The starting design is a 73-residue helical minibinder that rests its second and third helices against the target, a bacterial protein containing a response regulatory domain. None of these binders has been made or assayed, so every structure and every effect on binding is a prediction.

Target: MPCQSILIVEDDAGISETLRLILETEGFTVFSAANGKEGLDILPTIPSPCLILLDLMMPVMDGWAFAEAIDKNAVLATIPIVVVTAFSEKATTLKKANAVIKKPFDIDALMNLVRQYCGRM

Starting design: SSEFEREAAAMRAKLEAYRASPDGDFVAIRNSLRSFIRKQRSEPSSPALARRKRRVIQSFLLMFLLIQFERSQ

This is the structural model for those sequences.
């Protein structure tokens, strides 16, 4: 089933709200969390199937800790994660990521990845 | 030229003014862009105009995203 819901885990409000506008314009339902802890709190309430856009460098709970927590839950561990980061070298330490996209990126690159992991057709 | 091109030029000018202003009002410009997109998508368009609108909207969203990346550094 193609996913209809996207969770953005990003502490920069400007980036997060702009990503929301981009994705909503493409017809997705979007949820947001400002850190990994908020992401873990909201994720069980998000309609399935979904995709996570994850920033690694965040206060409170960073992206590595978030991904590790998800991996410990067999149901949540099946949710695809696309990492969005300014530092792609550090992203190679996150083995659970389905893909990594480096900031800055263009919208076509983002949407290609979203459709790849949200669409079966 | 057409009303779309005039409105697009006005929206571009707002985005460029926002980029040049370190203290610009994020919520105001985000709402302006959202309203522009909604208006353009609600209007009937020929296939050629629809394609032009999609390209322009995407360029504005990219510009807006890049501004946020610049400010996050």
């Amino acid at each position: 089933m193609p996913c209809q819901s996207i969770l953005i885990v990003e502490d920069d409000a400007g980036i997060s709200e702009t990503l929301r506008l981009i994705l909503e314009t493409e017809g997705f339902t979007v949820f947001s969390a400002a850190n990994g802890k908020e992401g873990l709190d909201i994720l069980p309430t998000i309609p399935s199937p979904c995709l996570i856009l994850l920033d690694l460098m965040m206060p409170v709970m960073d992206g590595w800790a978030f991904a590790e927590a998800i991996d410990k839950n067999a149901v949540l561990a099946t949710i695809p994660i696309v990492v969005v980061t300014a530092f792609s070298e550090k992203a190679t330490t996150l083995k659970k990521a389905n893909a990594v996209i480096k900031k800055p990126f263009d919208i076509d690159a983002l949407m290609n990845l979203v459709r790849q992991y949200c669409g079966r057709m | 030229s057409s009303e779309f091109e005039r409105e697009a030029a006005a929206m571009r000018a707002k985005l460029e003014a926002y980029r040049a202003s370190p203290d610009g009002d994020f919520v105001a410009i985000r709402n302006s862009l959202r309203s522009f997109i909604r208006k353009q998508r609600s209007e009937p368009s020929s296939p050629a105009l629809a394609r032009r609108k999609r390209r322009v909207i995407q360029s504005f969203l990219l510009m807006f995203l890049l501004i946020q990346f610049e400010r996050s550094q």

The binder's second helix follows a target helix from Gly14 to Thr25, with binder residues Phe26, Arg30, Leu33, Arg34 and Arg41 making contact. The third helix lies against that same target helix and reaches the stretch from Lys103 to Asp108. Each variant is compared with the working design, the best one so far, which at first is the starting design.

## Arginine at 61

What does L61R do to a binder leucine that nestles against the target's Leu21 and Ile22?

The modelled interaction gets much weaker, and the mutation is dropped. The variant has no reliable docked position, so its contacts cannot be read. Pressing a charged group against two hydrophobic side chains is probably costly.

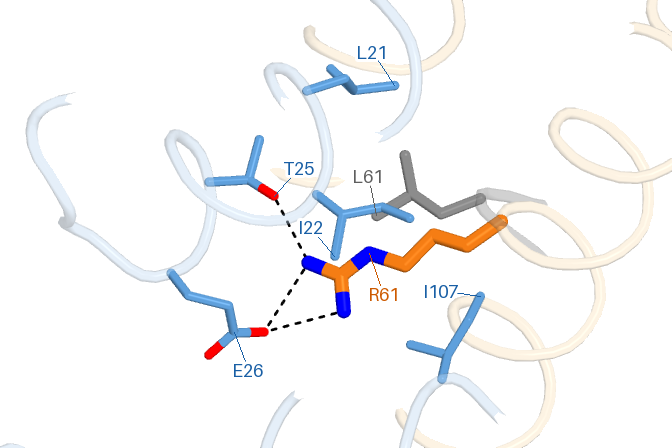
L61R near target Leu21, Ile22, Thr25, Glu26 and Ile107, with the old side chain gray, the new one orange and the target's residues blue. Each close-up shows one of several predicted models, with close polar atoms joined by dashes; a bond that most other predictions lack is treated as absent in the text.

## Lysine at 30

The binder's Arg30 forms a salt bridge with target Glu17, so how does R30K fare?

Predicted binding holds about level, and the working design keeps arginine. Lysine makes the same salt bridge, which suggests that either positive side chain can serve this glutamate.

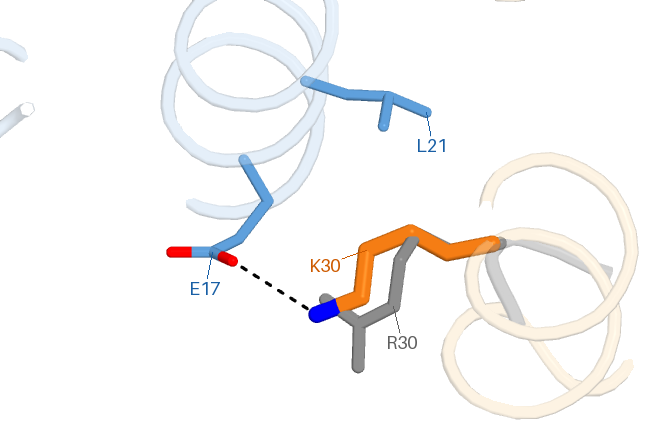
R30K with target Glu17 and Leu21.

## Alanine at 67

Does I67A matter, given that the binder's Ile67 has no lasting contact with the target?

It does: the modelled interaction weakens, and isoleucine stays. Alanine makes no lasting contact either, so the interface offers no explanation. The larger side chain may help support the binder's own fold.

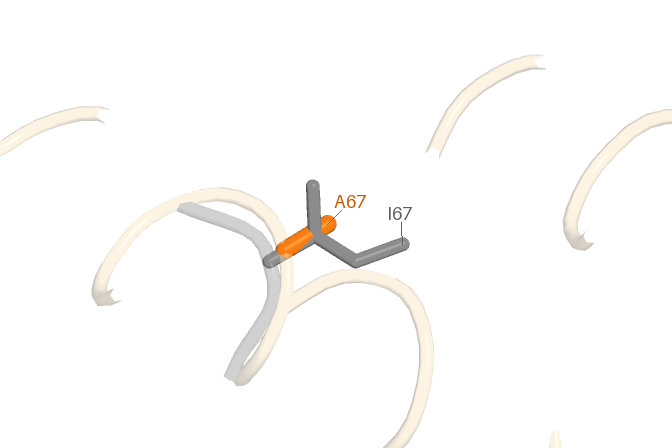
I67A, with no target residue close enough to be drawn.

## Threonine at 64

What follows from F64T, which replaces a binder ring lying against target Thr18 with a small polar side chain?

The result is a weaker modelled interaction, and the variant is set aside. Threonine still touches Thr18, but it offers less hydrophobic surface, and its branching next to the backbone suits a helix poorly. Either could contribute.

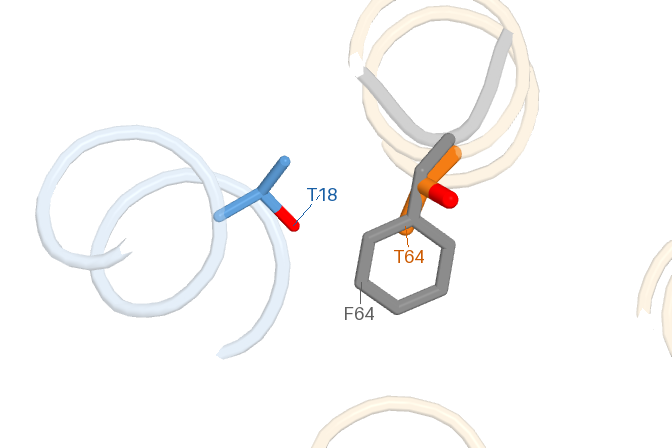
F64T beside target Thr18.

## Tyrosine at 64

And what of F64Y, which keeps the binder's ring at Thr18 and adds a hydroxyl?

The modelled interaction weakens sharply, so Phe64 remains. No trustworthy arrangement of the complex emerges. One possibility is that the hydroxyl lands where it has neither room nor a hydrogen-bond partner.

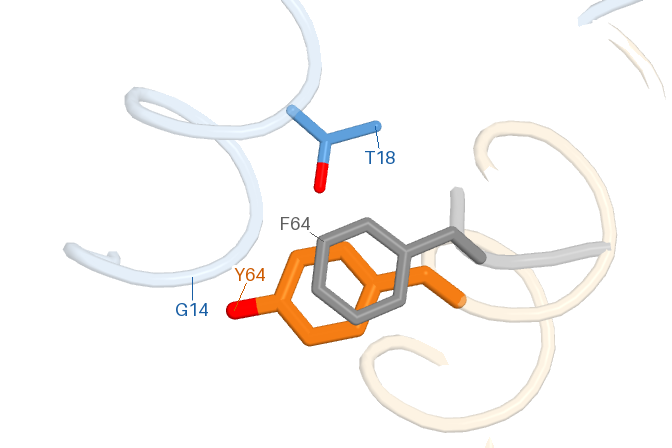
F64Y near target Gly14 and Thr18.

## Leucine at 58

How does Q58L play out, where the binder's glutamine hydrogen-bonds to target Asp108?

Binding is predicted to be weaker, and glutamine is retained. Leucine only grazes the target's Glu26 and Ile107, while binder Leu61 picks up a contact with Thr25. These gains apparently do not repay the hydrogen bond, which a hydrocarbon side chain cannot make.

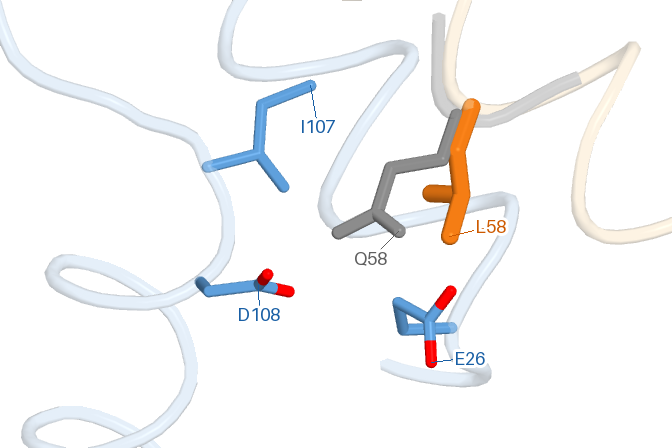
Q58L among target Glu26, Ile107 and Asp108.

## Tryptophan at 65

The binder's Leu65 sits against target Thr18 and Phe105; what happens with the bulkier side chain of L65W?

A large drop in the modelled interaction rules it out. Tryptophan keeps those partners and adds Ile15, Lys103 and Pro104, and binder Ile37 settles against Thr25. However, binder Leu62 loses Ile107, and both Gln68 and Phe69 lose Ile15. The big ring seems to make its contacts by displacing its neighbours on the helix.

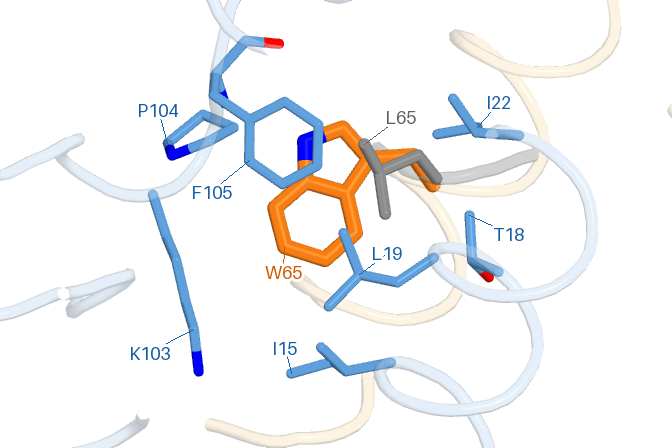
L65W with target Ile15, Thr18, Leu19, Ile22, Lys103, Pro104 and Phe105.

## Methionine at 65

What does L65M, with its slender, flexible side chain, make of the same leucine's place at Thr18 and Phe105?

Here the modelled interaction is weaker, and Leu65 stays. Methionine touches Thr18, Pro104 and Phe105, while binder Ile37 gains Thr25 and Leu66 gains Pro104. Yet binder residues 62, 68 and 69 lose the same contacts as with tryptophan, and binder Arg34 comes close to the like-charged Arg20 of the target. Both mutations suggest that leucine's compact shape helps seat the whole helix.

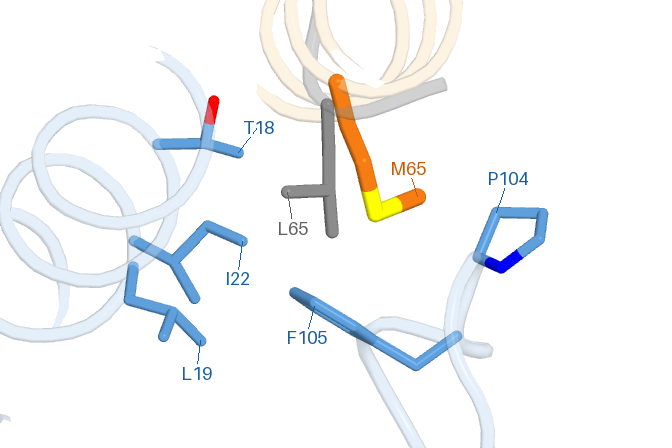
L65M with target Thr18, Leu19, Ile22, Pro104 and Phe105.

## Arginine at 37

What is the effect of I37R, at a binder residue that only brushes target Thr25?

The modelled interaction becomes far weaker, and the mutation is discarded. Arginine forms a salt bridge with Glu24 and hydrogen bonds to Thr25 and the Leu21 backbone, and binder Leu61 gains Thr25. Meanwhile, binder Gln58 switches its hydrogen bond from Asp108 to Glu26. The new polar bonds may come at the price of a shifted binder and a partly buried charge.

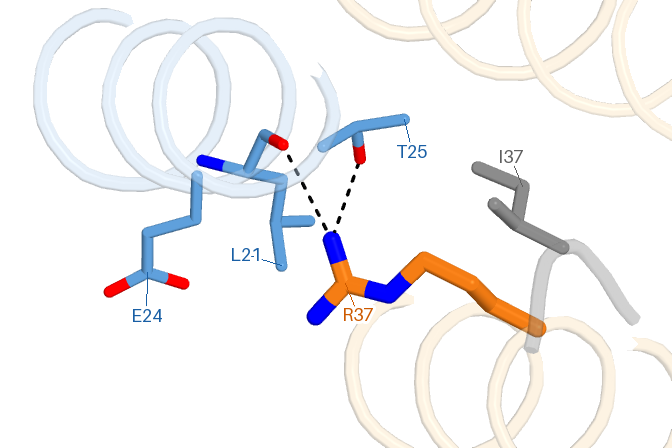
I37R beside target Leu21, Glu24 and Thr25.

## Leucine at 69

The binder's Phe69 spans target Ile15, Lys103, Pro104 and Phe105, so what does F69L change?

The modelled interaction loses strength, and phenylalanine is kept. Leucine holds on to Ile15, Lys103 and Pro104 but misses Phe105. Binder Leu62 also loses Ile107, although Ile37 gains Thr25. This broad patch probably benefits from the reach and flat face of an aromatic ring.

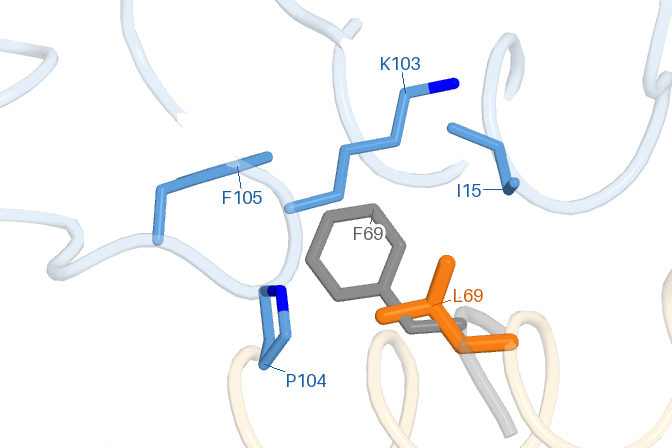
F69L with target Ile15, Lys103, Pro104 and Phe105.

## Leucine at 64

How does F64L, an aliphatic replacement for the binder's ring at target Thr18, turn out?

The modelled interaction gets stronger, and this variant becomes the working design. Leucine touches Thr18 just as phenylalanine did, so the contacts alone do not explain the gain. Taken with the threonine and tyrosine results, it suggests that the site prefers a medium-sized, nonpolar side chain that sits well in a helix.

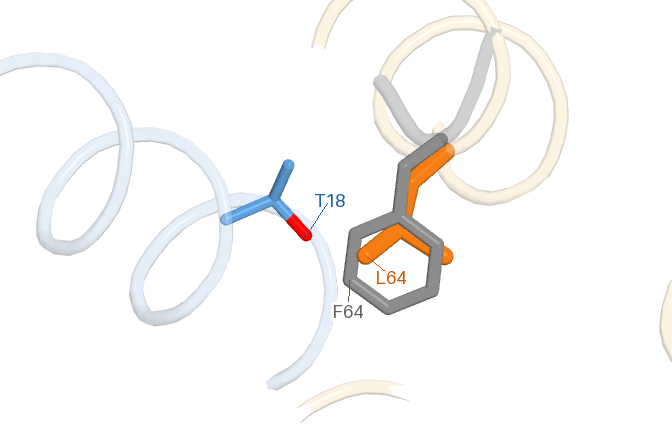
F64L beside target Thr18.

## Arginine at 61 with Leu64

With Leu64 now in the binder, what does L61R do to the leucine that meets target Leu21 and Ile22?

Once more the modelled interaction is much weaker, and Leu61 stays. This time the contacts can be read: arginine touches Ile22, hydrogen-bonds to Thr25 and forms a salt bridge with Glu26, while binder Ile37 gains Thr25. The Leu21 contact is gone. Polar bonds at the edge of this patch seem a poor exchange for a hydrophobic fit within it.

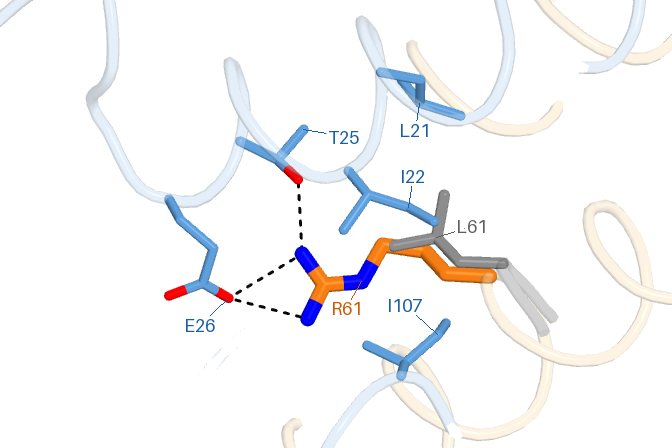
L61R near target Leu21, Ile22, Thr25, Glu26 and Ile107.

## Alanine at 72

What comes of S72A, where the binder's serine lightly touches target Asp12 and Ile15?

There is little change in the modelled interaction, and the working design retains serine. Alanine skims the same residues, and binder Leu66 gains a contact with Pro104. The hydroxyl appears to contribute little at this fringe of the interface.

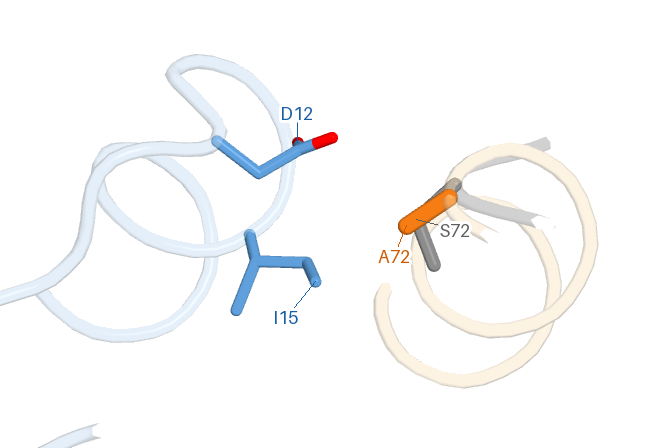
S72A near target Asp12 and Ile15.

## Lysine at 41

The binder's Arg41 leans on target Thr25 and hydrogen-bonds to its backbone; how does R41K compare?

The two are about even in predicted binding, so arginine remains. Lysine preserves the backbone hydrogen bond but gives up the close packing with Thr25, which therefore seems to count for little.

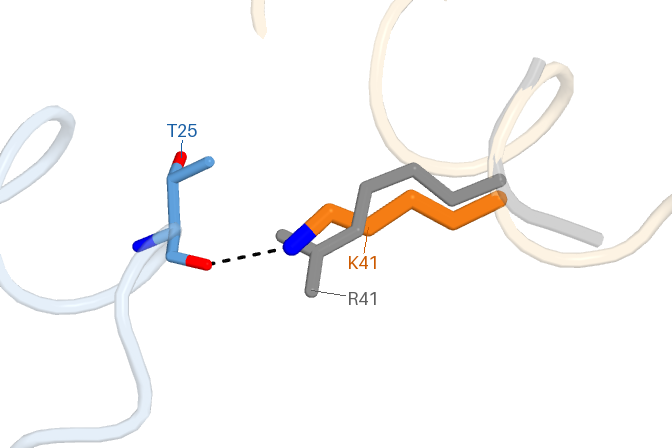
R41K beside target Thr25.

## Lysine at 33

What happens when L33K puts a charge where the binder's leucine meets target Leu21?

The modelled interaction falls off steeply, and the variant is rejected. It has no dependable binding position to inspect. As at position 61, the likely problem is a charged group, which needs water or a polar partner, facing the hydrophobic Leu21.

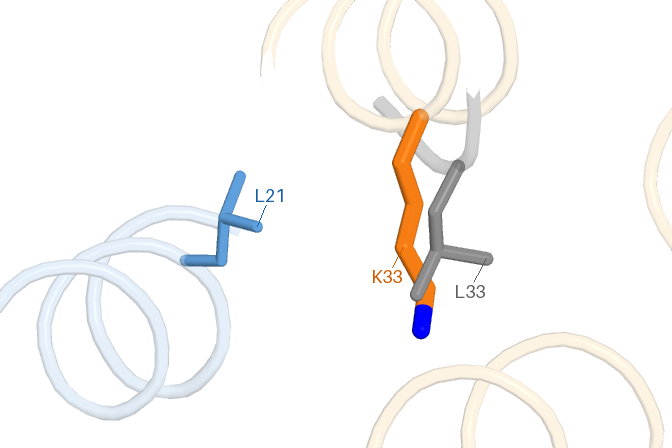
L33K beside target Leu21.

## Glutamine at 62

And what happens when L62Q puts a polar amide where the binder's leucine meets target Ile107?

A stronger modelled interaction results, and Gln62 joins Leu64 in the working design. Glutamine lies against Asp106 and Ile107 and hydrogen-bonds to the backbone of Phe105 and Ile107. Backbone groups near a loop are often free to accept or donate such bonds. The amide probably satisfies them while preserving the contact that leucine supplied.

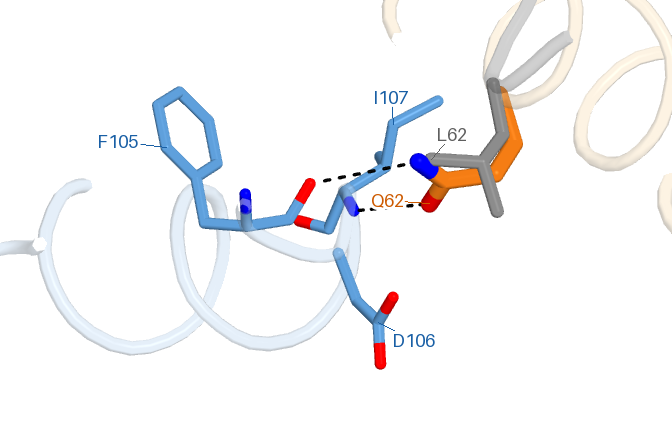
L62Q with target Phe105, Asp106 and Ile107.

## Methionine at 41

What does R41M do, given that methionine cannot repeat the hydrogen bond from binder Arg41 to the target's Thr25 backbone?

The modelled interaction is essentially unchanged, and the mutation is not carried forward. Methionine makes no persistent contact with the target. Together with the lysine result, this suggests that neither the hydrogen bond nor the packing at this position adds much.

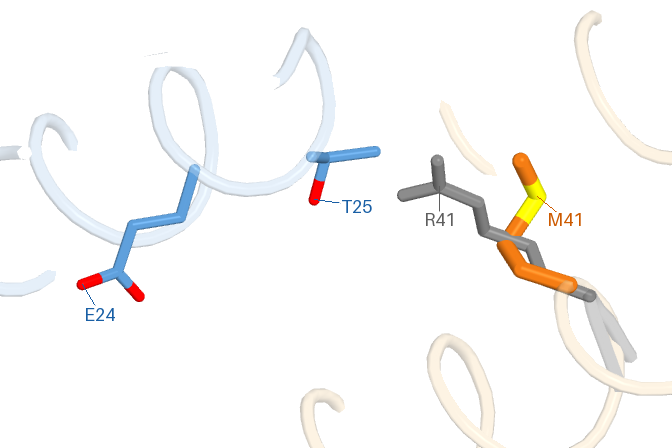
R41M near target Glu24 and Thr25.

## What the target wants

The best design overall carries F64L and L62Q. Its modelled interaction is much stronger than that of the starting design, and its interface is predicted with confidence.

Final design: SSEFEREAAAMRAKLEAYRASPDGDFVAIRNSLRSFIRKQRSEPSSPALARRKRRVIQSFLQMLLLIQFERSQ

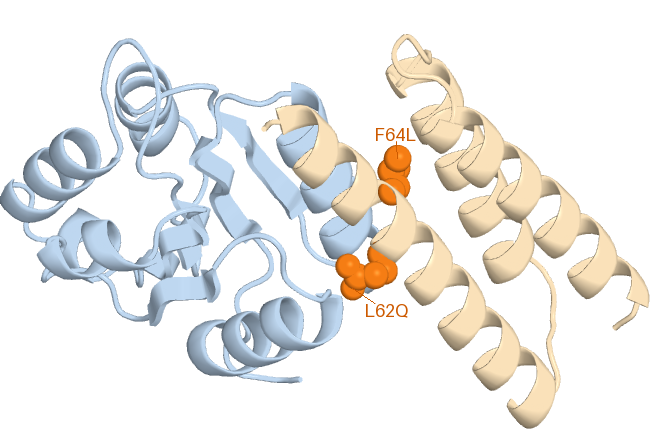
The final complex, with the target pale blue, the binder pale orange and the side chains that differ from the start as orange spheres.

The predictions favor a hydrophobic centre with well-fitted side chains. In the final design, binder Leu33, Ile37 and Leu61 gather around target Leu21, while Leu65 meets Thr18, Leu19, Ile22 and Phase105's neighbourhood is covered by both that leucine and the ring of Phe69, which also reaches Ile15, Lys103 and Pro104. Against Thr18, leucine is the best of the side chains tried at position 64.

Around that centre, they favor polar side chains with specific partners: Gln62 for the backbone of target Phe105 and Ile107, and Gln58 for Asp108. Arginine and lysine do equally well at position 30, opposite Glu17, and positions 41 and 72 tolerate the mutations tried. Binder Ile67 is worth keeping even though it has no lasting target contact.

The predictions disfavor positive charges at binder positions 33, 37 and 61, even where these form new salt bridges. They also argue against tryptophan or methionine at 65, threonine or tyrosine at 64, and leucine at 58 or 69. An added contact is best judged by what it costs the rest of the interface.